# Designing a minibinder for dynein light chain Tctex-type 1

Tctex-type 1 is a light chain of the cytoplasmic dynein motor in bilaterian animals. The site considered here spans several of its beta strands, one face of a helix and its C-terminal tail.

Target sequence: MEEYHSGDEVAFSPDEASNAVKECIEGVIGGVDYNQNNVNQWTARIVEHSLTQLVKQGKPFKYIVNCAVMQKSGAGLHTANSCYWDTTTDGSCTVRWENRTMYCVVGVFAVAIAL

Starting binder, 67 residues: MKEIKIKDKDGNVIATISLDKDGELKIRVELKDKKRKRKAIIETIIKSDGPIAVYVEVAYNYVPFKQ

Predicted complex (target, then binder):
Amino acid sequence: MEEYHSGDEVAFSPDEASNAVKECIEGVIGGVDYNQNNVNQWTARIVEHSLTQLVKQGKPFKYIVNCAVMQKSGAGLHTANSCYWDTTTDGSCTVRWENRTMYCVVGVFAVAIAL
Amino acid sequence: MKEIKIKDKDGNVIATISLDKDGELKIRVELKDKKRKRKAIIETIIKSDGPIAVYVEVAYNYVPFKQ
């Protein structure tokens, strides 16, 4: 028997997830310019902090979070997602962020799946 | 031609990160749910004209994770 909690309280909320992720991005890189020596650490911290906030929401999901950070130099950063899953229970959001010197894109995927 | 595999605690590959010659990064996650006899496949393609930093992680928060 499934322990599915019907209603908006336990469903994936793209708006809630996007807000949490945006705050995490701002907290890690909002006040800094691109730095090649730090970017790998920043990218990992954004993912780890975002997962922590998503998990705190107490919803019954397995989360996949990816983050890409790139220096602005006239180049673009493009992402596309393809999902084969249950559209009635699973959800995602993509957060695109930038400042003067870099682009950041975070993808969040919430899957109602038992491992 | 670079590929990174992400494994669960039992050693099963659950995600692959690969980079092709054209600079296209592909993140593919495949998760299976034996209880519901279904799977989820999530594929993200990232394309950039320059160097990028990428990080991927999978975590769980189910009621069953409490002790």
């Amino acid at each position: 028997m499934e322990e599915y909690h019907s209603g908006d309280e336990v469903a994936f909320s793209p708006d809630e997830a996007s807000n949490a992720v945006k705050e995490c991005i701002e907290g890690v890189i909002g006040g800094v310019d691109y730095n090649q020596n730090n970017v790998n650490q920043w990218t990992a911290r954004i993912v780890e902090h975002s997962l922590t906030q998503l998990v705190k929401q107490g919803k019954p999901f397995k989360y996949i979070v990816n983050c890409a950070v790139m220096q602005k130099s006239g180049a673009g950063l493009h992402t596309a997602n393809s999902c084969y899953w249950d559209t009635t229970t699973d959800g995602s959001c993509t957060v695109r962020w930038e400042n003067r010197t870099m682009y950041c894109v975070v993808g969040v995927f919430a899957v109602a799946i038992a491992l | 031609m670079k590929e990174i595999k992400i494994k669960d605690k039992d050693g099963n590959v659950i995600a692959t990160i690969s980079l092709d010659k054209d600079g296209e990064l592909k993140i593919r996650v495949e998760l299976k749910d034996k209880k519901r006899k279904r799977k989820a496949i999530i594929e993200t393609i990232i394309k950039s004209d320059g160097p990028i930093a990428v990080y991927v992680e999978v975590a769980y928060n189910y009621v069953p994770f409490k002790q």

All structures and binding effects described here come from computation, not experiment. Each mutant is made from, and compared with, the best binder so far, called the template. Mutated positions always belong to the binder.

## The paired strands

What do I to V at position 14, I to W at position 42 and A to S at position 59 do together?

Result: Predicted binding is weaker. Position 14 has no stable target contact either way. W42 keeps isoleucine's contacts with target C83, W85 and F109 and adds S92, while the more polar S59 loses target L51. No single mutation can be blamed.

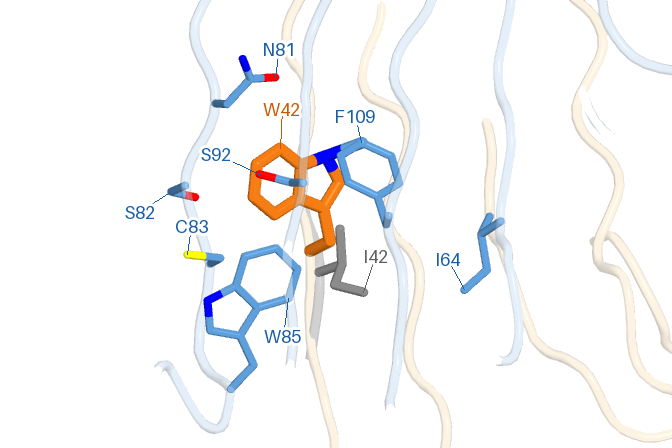
I to W at position 42, old side chain gray and new orange, with target residues including C83, W85 and F109 in blue. Each close-up shows one of several predicted models, with close polar atoms joined by dashes; the text follows the consensus of the predictions, so the two can differ.

What about E to Y at position 57?

Result: Predicted binding is stronger, and this becomes the template. Glutamate sits near the like charge of target E48. Tyrosine keeps the backbone hydrogen bond to target V65 and the contact with L51, and adds Y63. Reduced repulsion and aromatic packing probably both help.

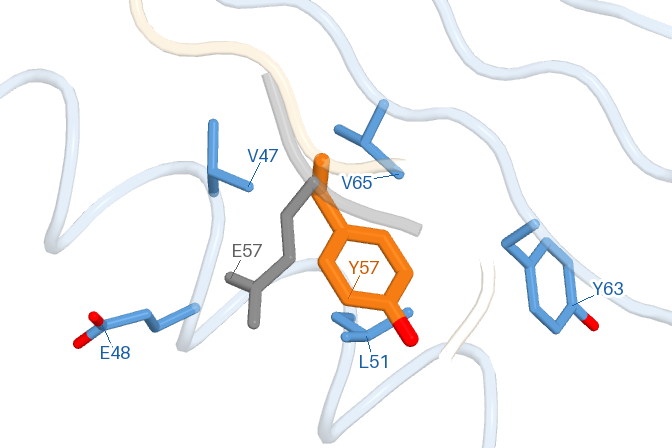
E to Y at position 57, near target E48, L51 and Y63.

What follows from Y to F at position 57?

Result: The mutant has weaker predicted binding. Phenylalanine keeps target L51 but exchanges Y63 for V47. Tyrosine's hydroxyl, the only chemical difference, may help seat the ring against target Y63.

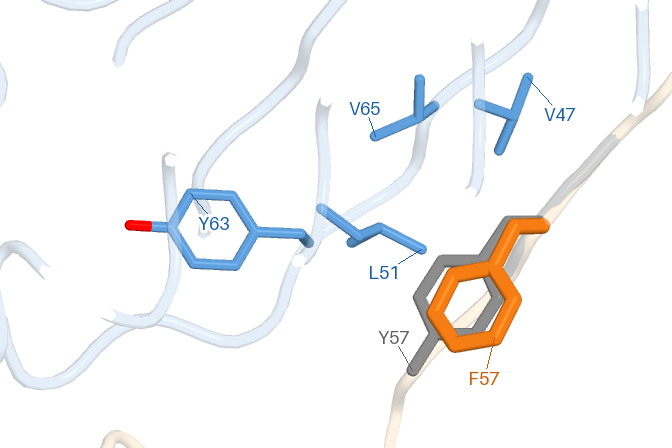
Y to F at position 57, near target V47, L51 and Y63.

How does V to Q at position 56 fare?

Result: Binding is predicted to be weaker. Valine rests against target N66, whereas glutamine hydrogen-bonds to it. Binder I27 loses that same asparagine and binder Y57 loses target Y63, suggesting that the new bond does not repay the disturbed packing.

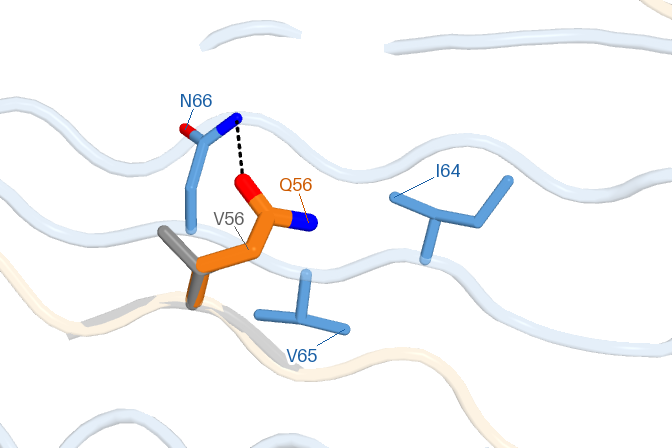
V to Q at position 56, beside target I64, V65 and N66.

What happens with V to L at position 29, A to K at position 40 and I to R at position 45?

Result: Predicted binding is much weaker. L29 still touches target I64, R45 keeps its backbone bond to target A80, and K40 gains a salt bridge with target D90. However, binder I27, L31 and D33 lose contacts, perhaps because the longer side chains crowd this region.

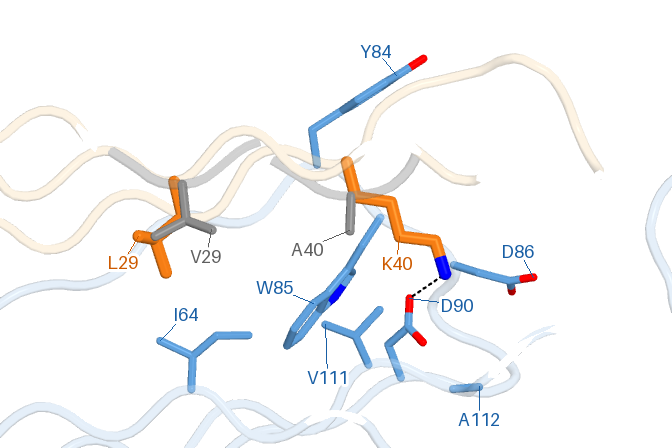
A to K at position 40 and V to L at position 29, with target I64, W85, D90 and V111.

## The target's tail and other flanking surfaces

What do D to H at position 33 and K to I at position 35 do?

Result: They make predicted binding far weaker. D33 lies against target I113 and hydrogen-bonds to the backbone of A114, whereas histidine only grazes target V111 and A112. I35 loses lysine's contact with target A114. The binder loop seems to release the tail.

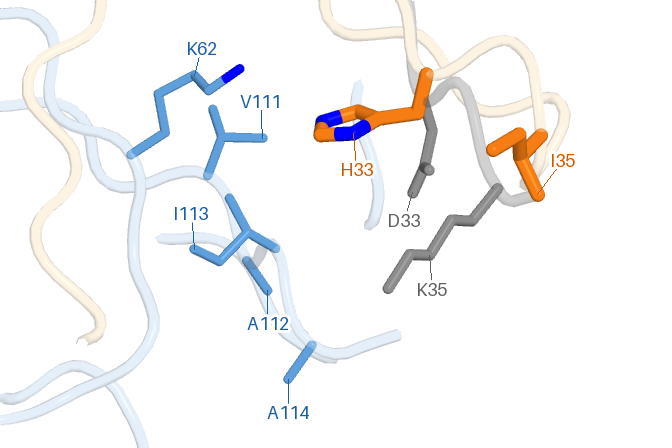
D to H at position 33 and K to I at position 35, near target V111 through A114.

How about K to A at position 32 with V to F at position 56?

Result: Much weaker binding is predicted. Position 32 has only marginal contact in either form. F56 still meets target N66, but binder I27 loses it, as with glutamine. Position 56 may have little spare room, although this pair does not isolate the cause.

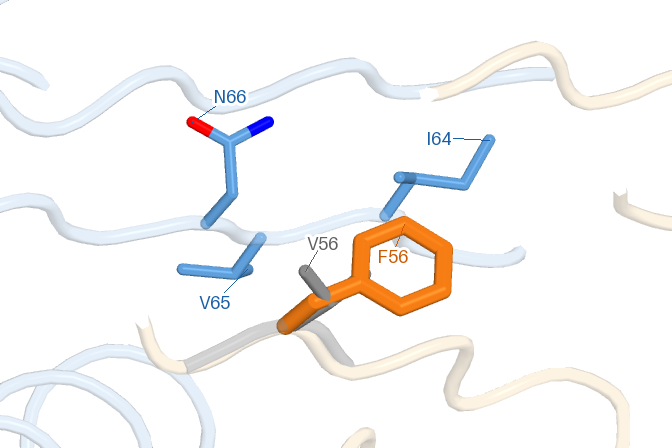
V to F at position 56, beside target I64, V65 and N66.

What does K to N at position 66 do?

Result: Predicted binding is about the same, and the template stays. Lysine has no lasting target contact, while asparagine hydrogen-bonds to target N40. Such a bond may merely replace one with water.

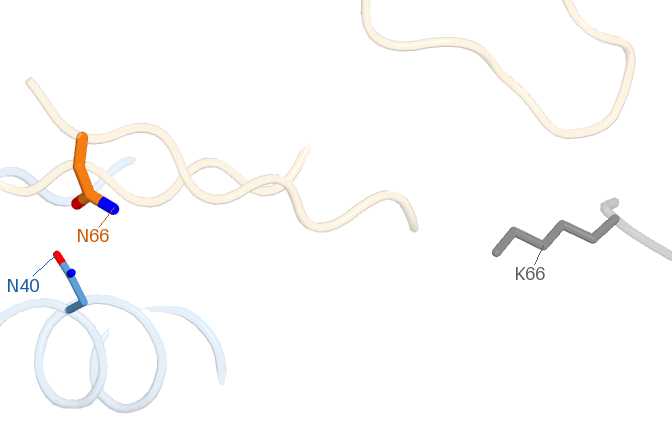
K to N at position 66 near target N40, with the old binder overlaid on the new pose.

What comes of L to M at position 31, I to L at position 41 and V to I at position 54?

Result: Predicted binding is far weaker. M31 trades target L115 for K62, I64 and V111. L41 keeps its backbone bond to target Y84 but loses the packing, and I54 only brushes target A68, where valine sits snugly. All remain hydrophobic, so shape probably matters.

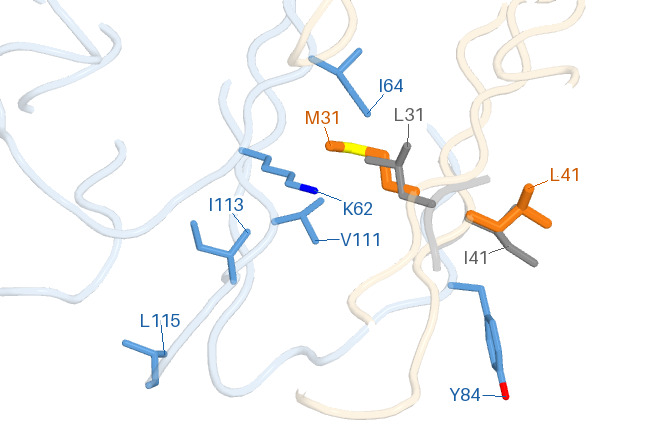
L to M at position 31 and I to L at position 41, with target I64, Y84, V111 and L115.

## The helix face and the rim

What is the effect of Y to T at position 55 with A to P at position 59?

Result: Stronger binding is predicted, and both mutations enter the template. Threonine retains tyrosine's contacts with target T43, A44 and V47, adding hydrogen bonds to T43 and the A44 backbone. Proline, lacking an amide hydrogen, gives up the backbone bond to target Y63 but nestles against Y63 and L115. Either mutation could drive the gain.

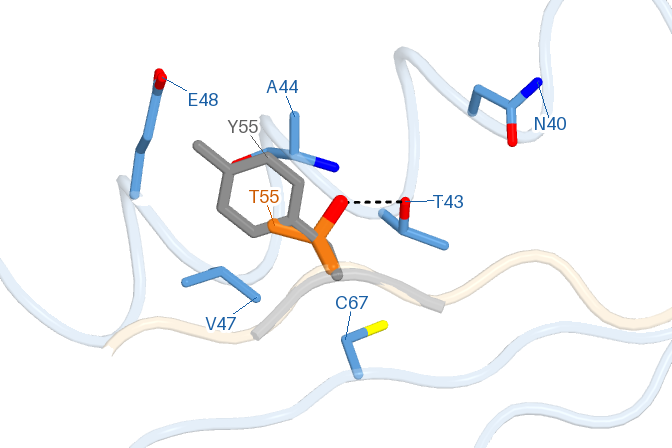
Y to T at position 55, facing target T43, A44 and V47.

What about S to V at position 48, V to I at position 63 and P to Q at position 64?

Result: Predicted binding is stronger, and all three carry forward. V48 touches target M70 less than serine does, and position 63 has no stable contact. Q64 gains a hydrogen bond to the backbone of target N40. Binder D49 and P51 also gain bonds to target S73 and Q71, respectively, so the benefit may be partly indirect.

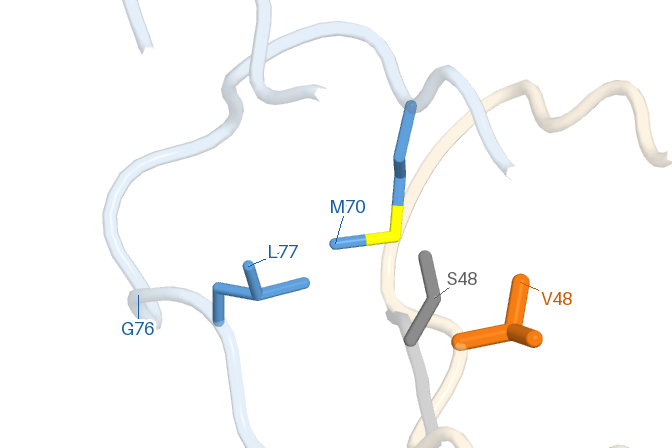
S to V at position 48, near target M70, G76 and L77.

How does K to N at position 66 fare on this template?

Result: Predicted binding is essentially unchanged, so lysine stays. Both residues touch target N40, but asparagine lacks the bond that lysine now makes to the backbone of target Q36. That bond appears dispensable.

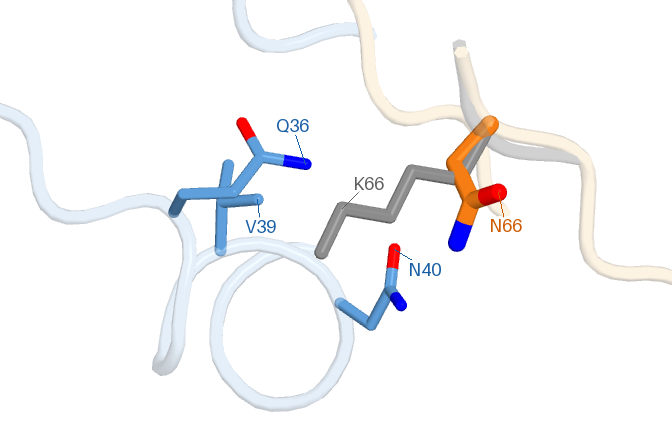
K to N at position 66, near target Q36, V39 and N40.

What happens with I to L at position 6?

Result: Predicted binding holds about level, and the mutation is not kept. Neither side chain makes a persistent target contact.

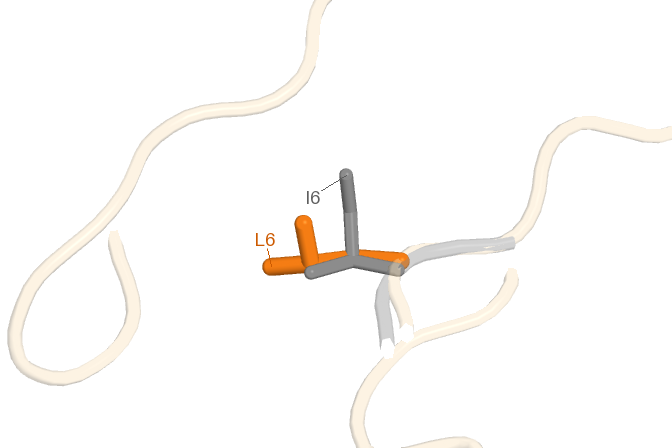
I to L at position 6, with no target residue close enough to draw.

What do V to F at position 29, K to M at position 39 and K to H at position 66 do?

Result: This mutant's predicted binding is weaker. F29 keeps target I64, M39 loses most contact with target Y84, and H66 loses the bond to target Q36. Since asparagine loses that bond without penalty, the other mutations or rearranged tail contacts are likelier causes.

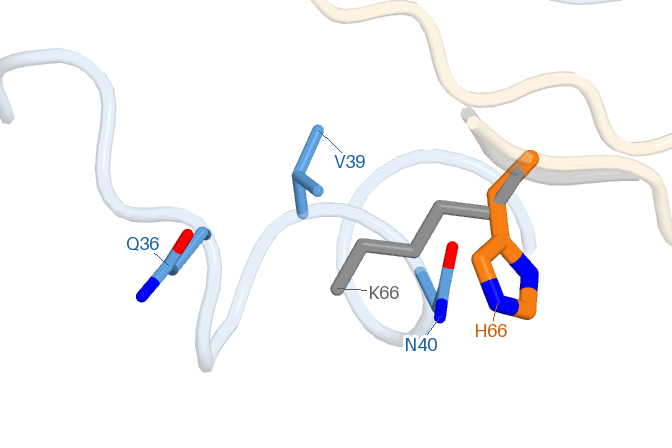
K to H at position 66, near target Q36, V39 and N40.

## Along the central strands

What follows from E to L at position 43?

Result: Predicted binding is much weaker. Glutamate pairs through its backbone with target S82. The leucine mutant cannot be placed reliably on the target, so contacts do not explain the loss.

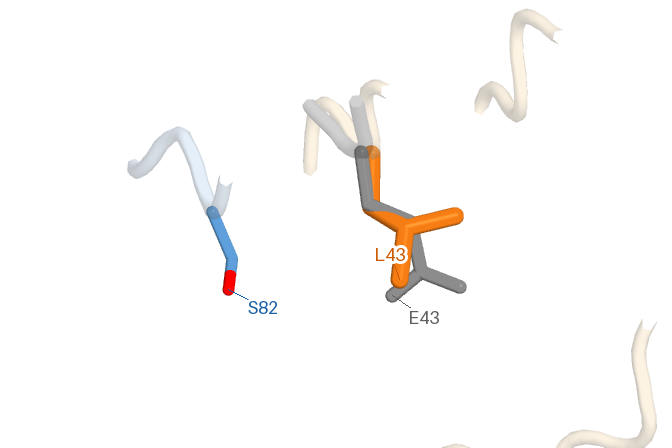
E to L at position 43, beside target S82.

How about R to T at position 38, A to P at position 53 and T to L at position 55?

Result: Far weaker binding is predicted, and the binder shifts. T38 loses arginine's salt bridge with target D90, P53 loses the backbone pairing with target V69, and L55 loses threonine's bonds to the helix and target C67. Proline plausibly interrupts strand pairing, but its share is unknown.

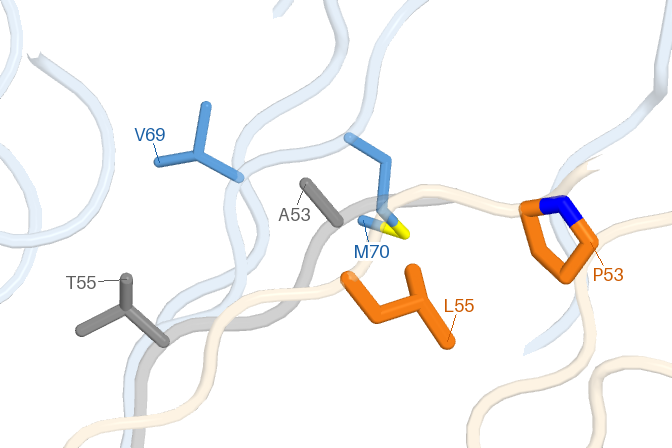
T to L at position 55 and A to P at position 53 near target V69 and M70, with the old binder overlaid on the new pose.

What comes of I to Y at position 41, T to K at position 44 and Y to W at position 57?

Result: Predicted binding becomes much weaker. Y41 preserves the contacts with target Y84. K44 keeps a hydrogen bond to target N66 but loses N81, and its charge may sit poorly near target V105. W57, like phenylalanine, loses target Y63.

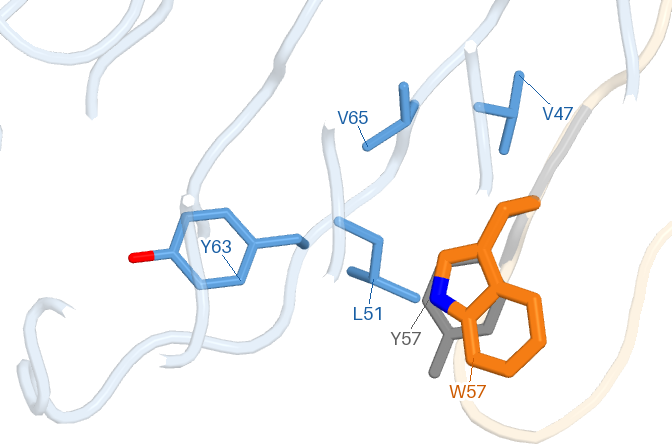
Y to W at position 57, near target V47, L51 and Y63.

## The whole interface

The best design carries V48, T55, Y57, P59, I63 and Q64. Its predicted binding is far stronger than the starting binder's, and its interface is modelled with confidence.

Final sequence: MKEIKIKDKDGNVIATISLDKDGELKIRVELKDKKRKRKAIIETIIKVDGPIAVTVYVPYNYIQFKQ

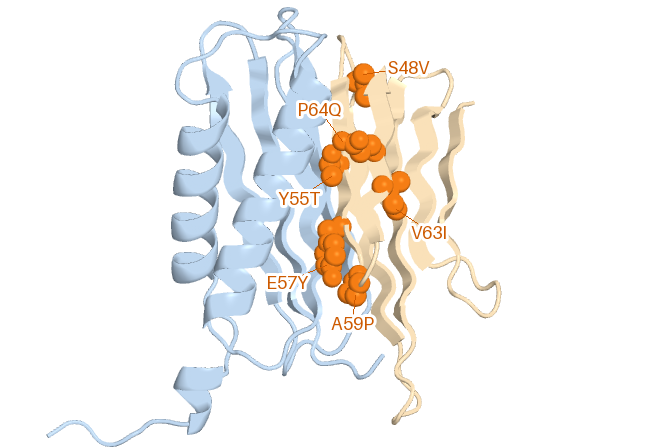
The final complex, with the target pale blue, the binder pale orange and side chains that differ from the start as orange spheres.

The predictions favor backbone pairing through binder positions 41, 43, 45 and 47 on one strand and 53, 55 and 57 on another, with hydrophobic I42 against target C83, W85 and F109. They prefer tyrosine at 57, compact valine at 56 and glutamate over leucine at 43. Small, polar T55 is favored together with P59, and hydrogen-bonding Q64 together with V48 and I63. The better-scoring designs also keep binder L31 and D33 at the target's tail and positively charged R38 beside target D90.

The predictions argue against a negative charge near target E48 and larger side chains at binder position 56. Less certainly, because the mutations come in groups, they disfavor proline at 53, lysine at 40 or 44, and changes that loosen the loop holding the target's tail.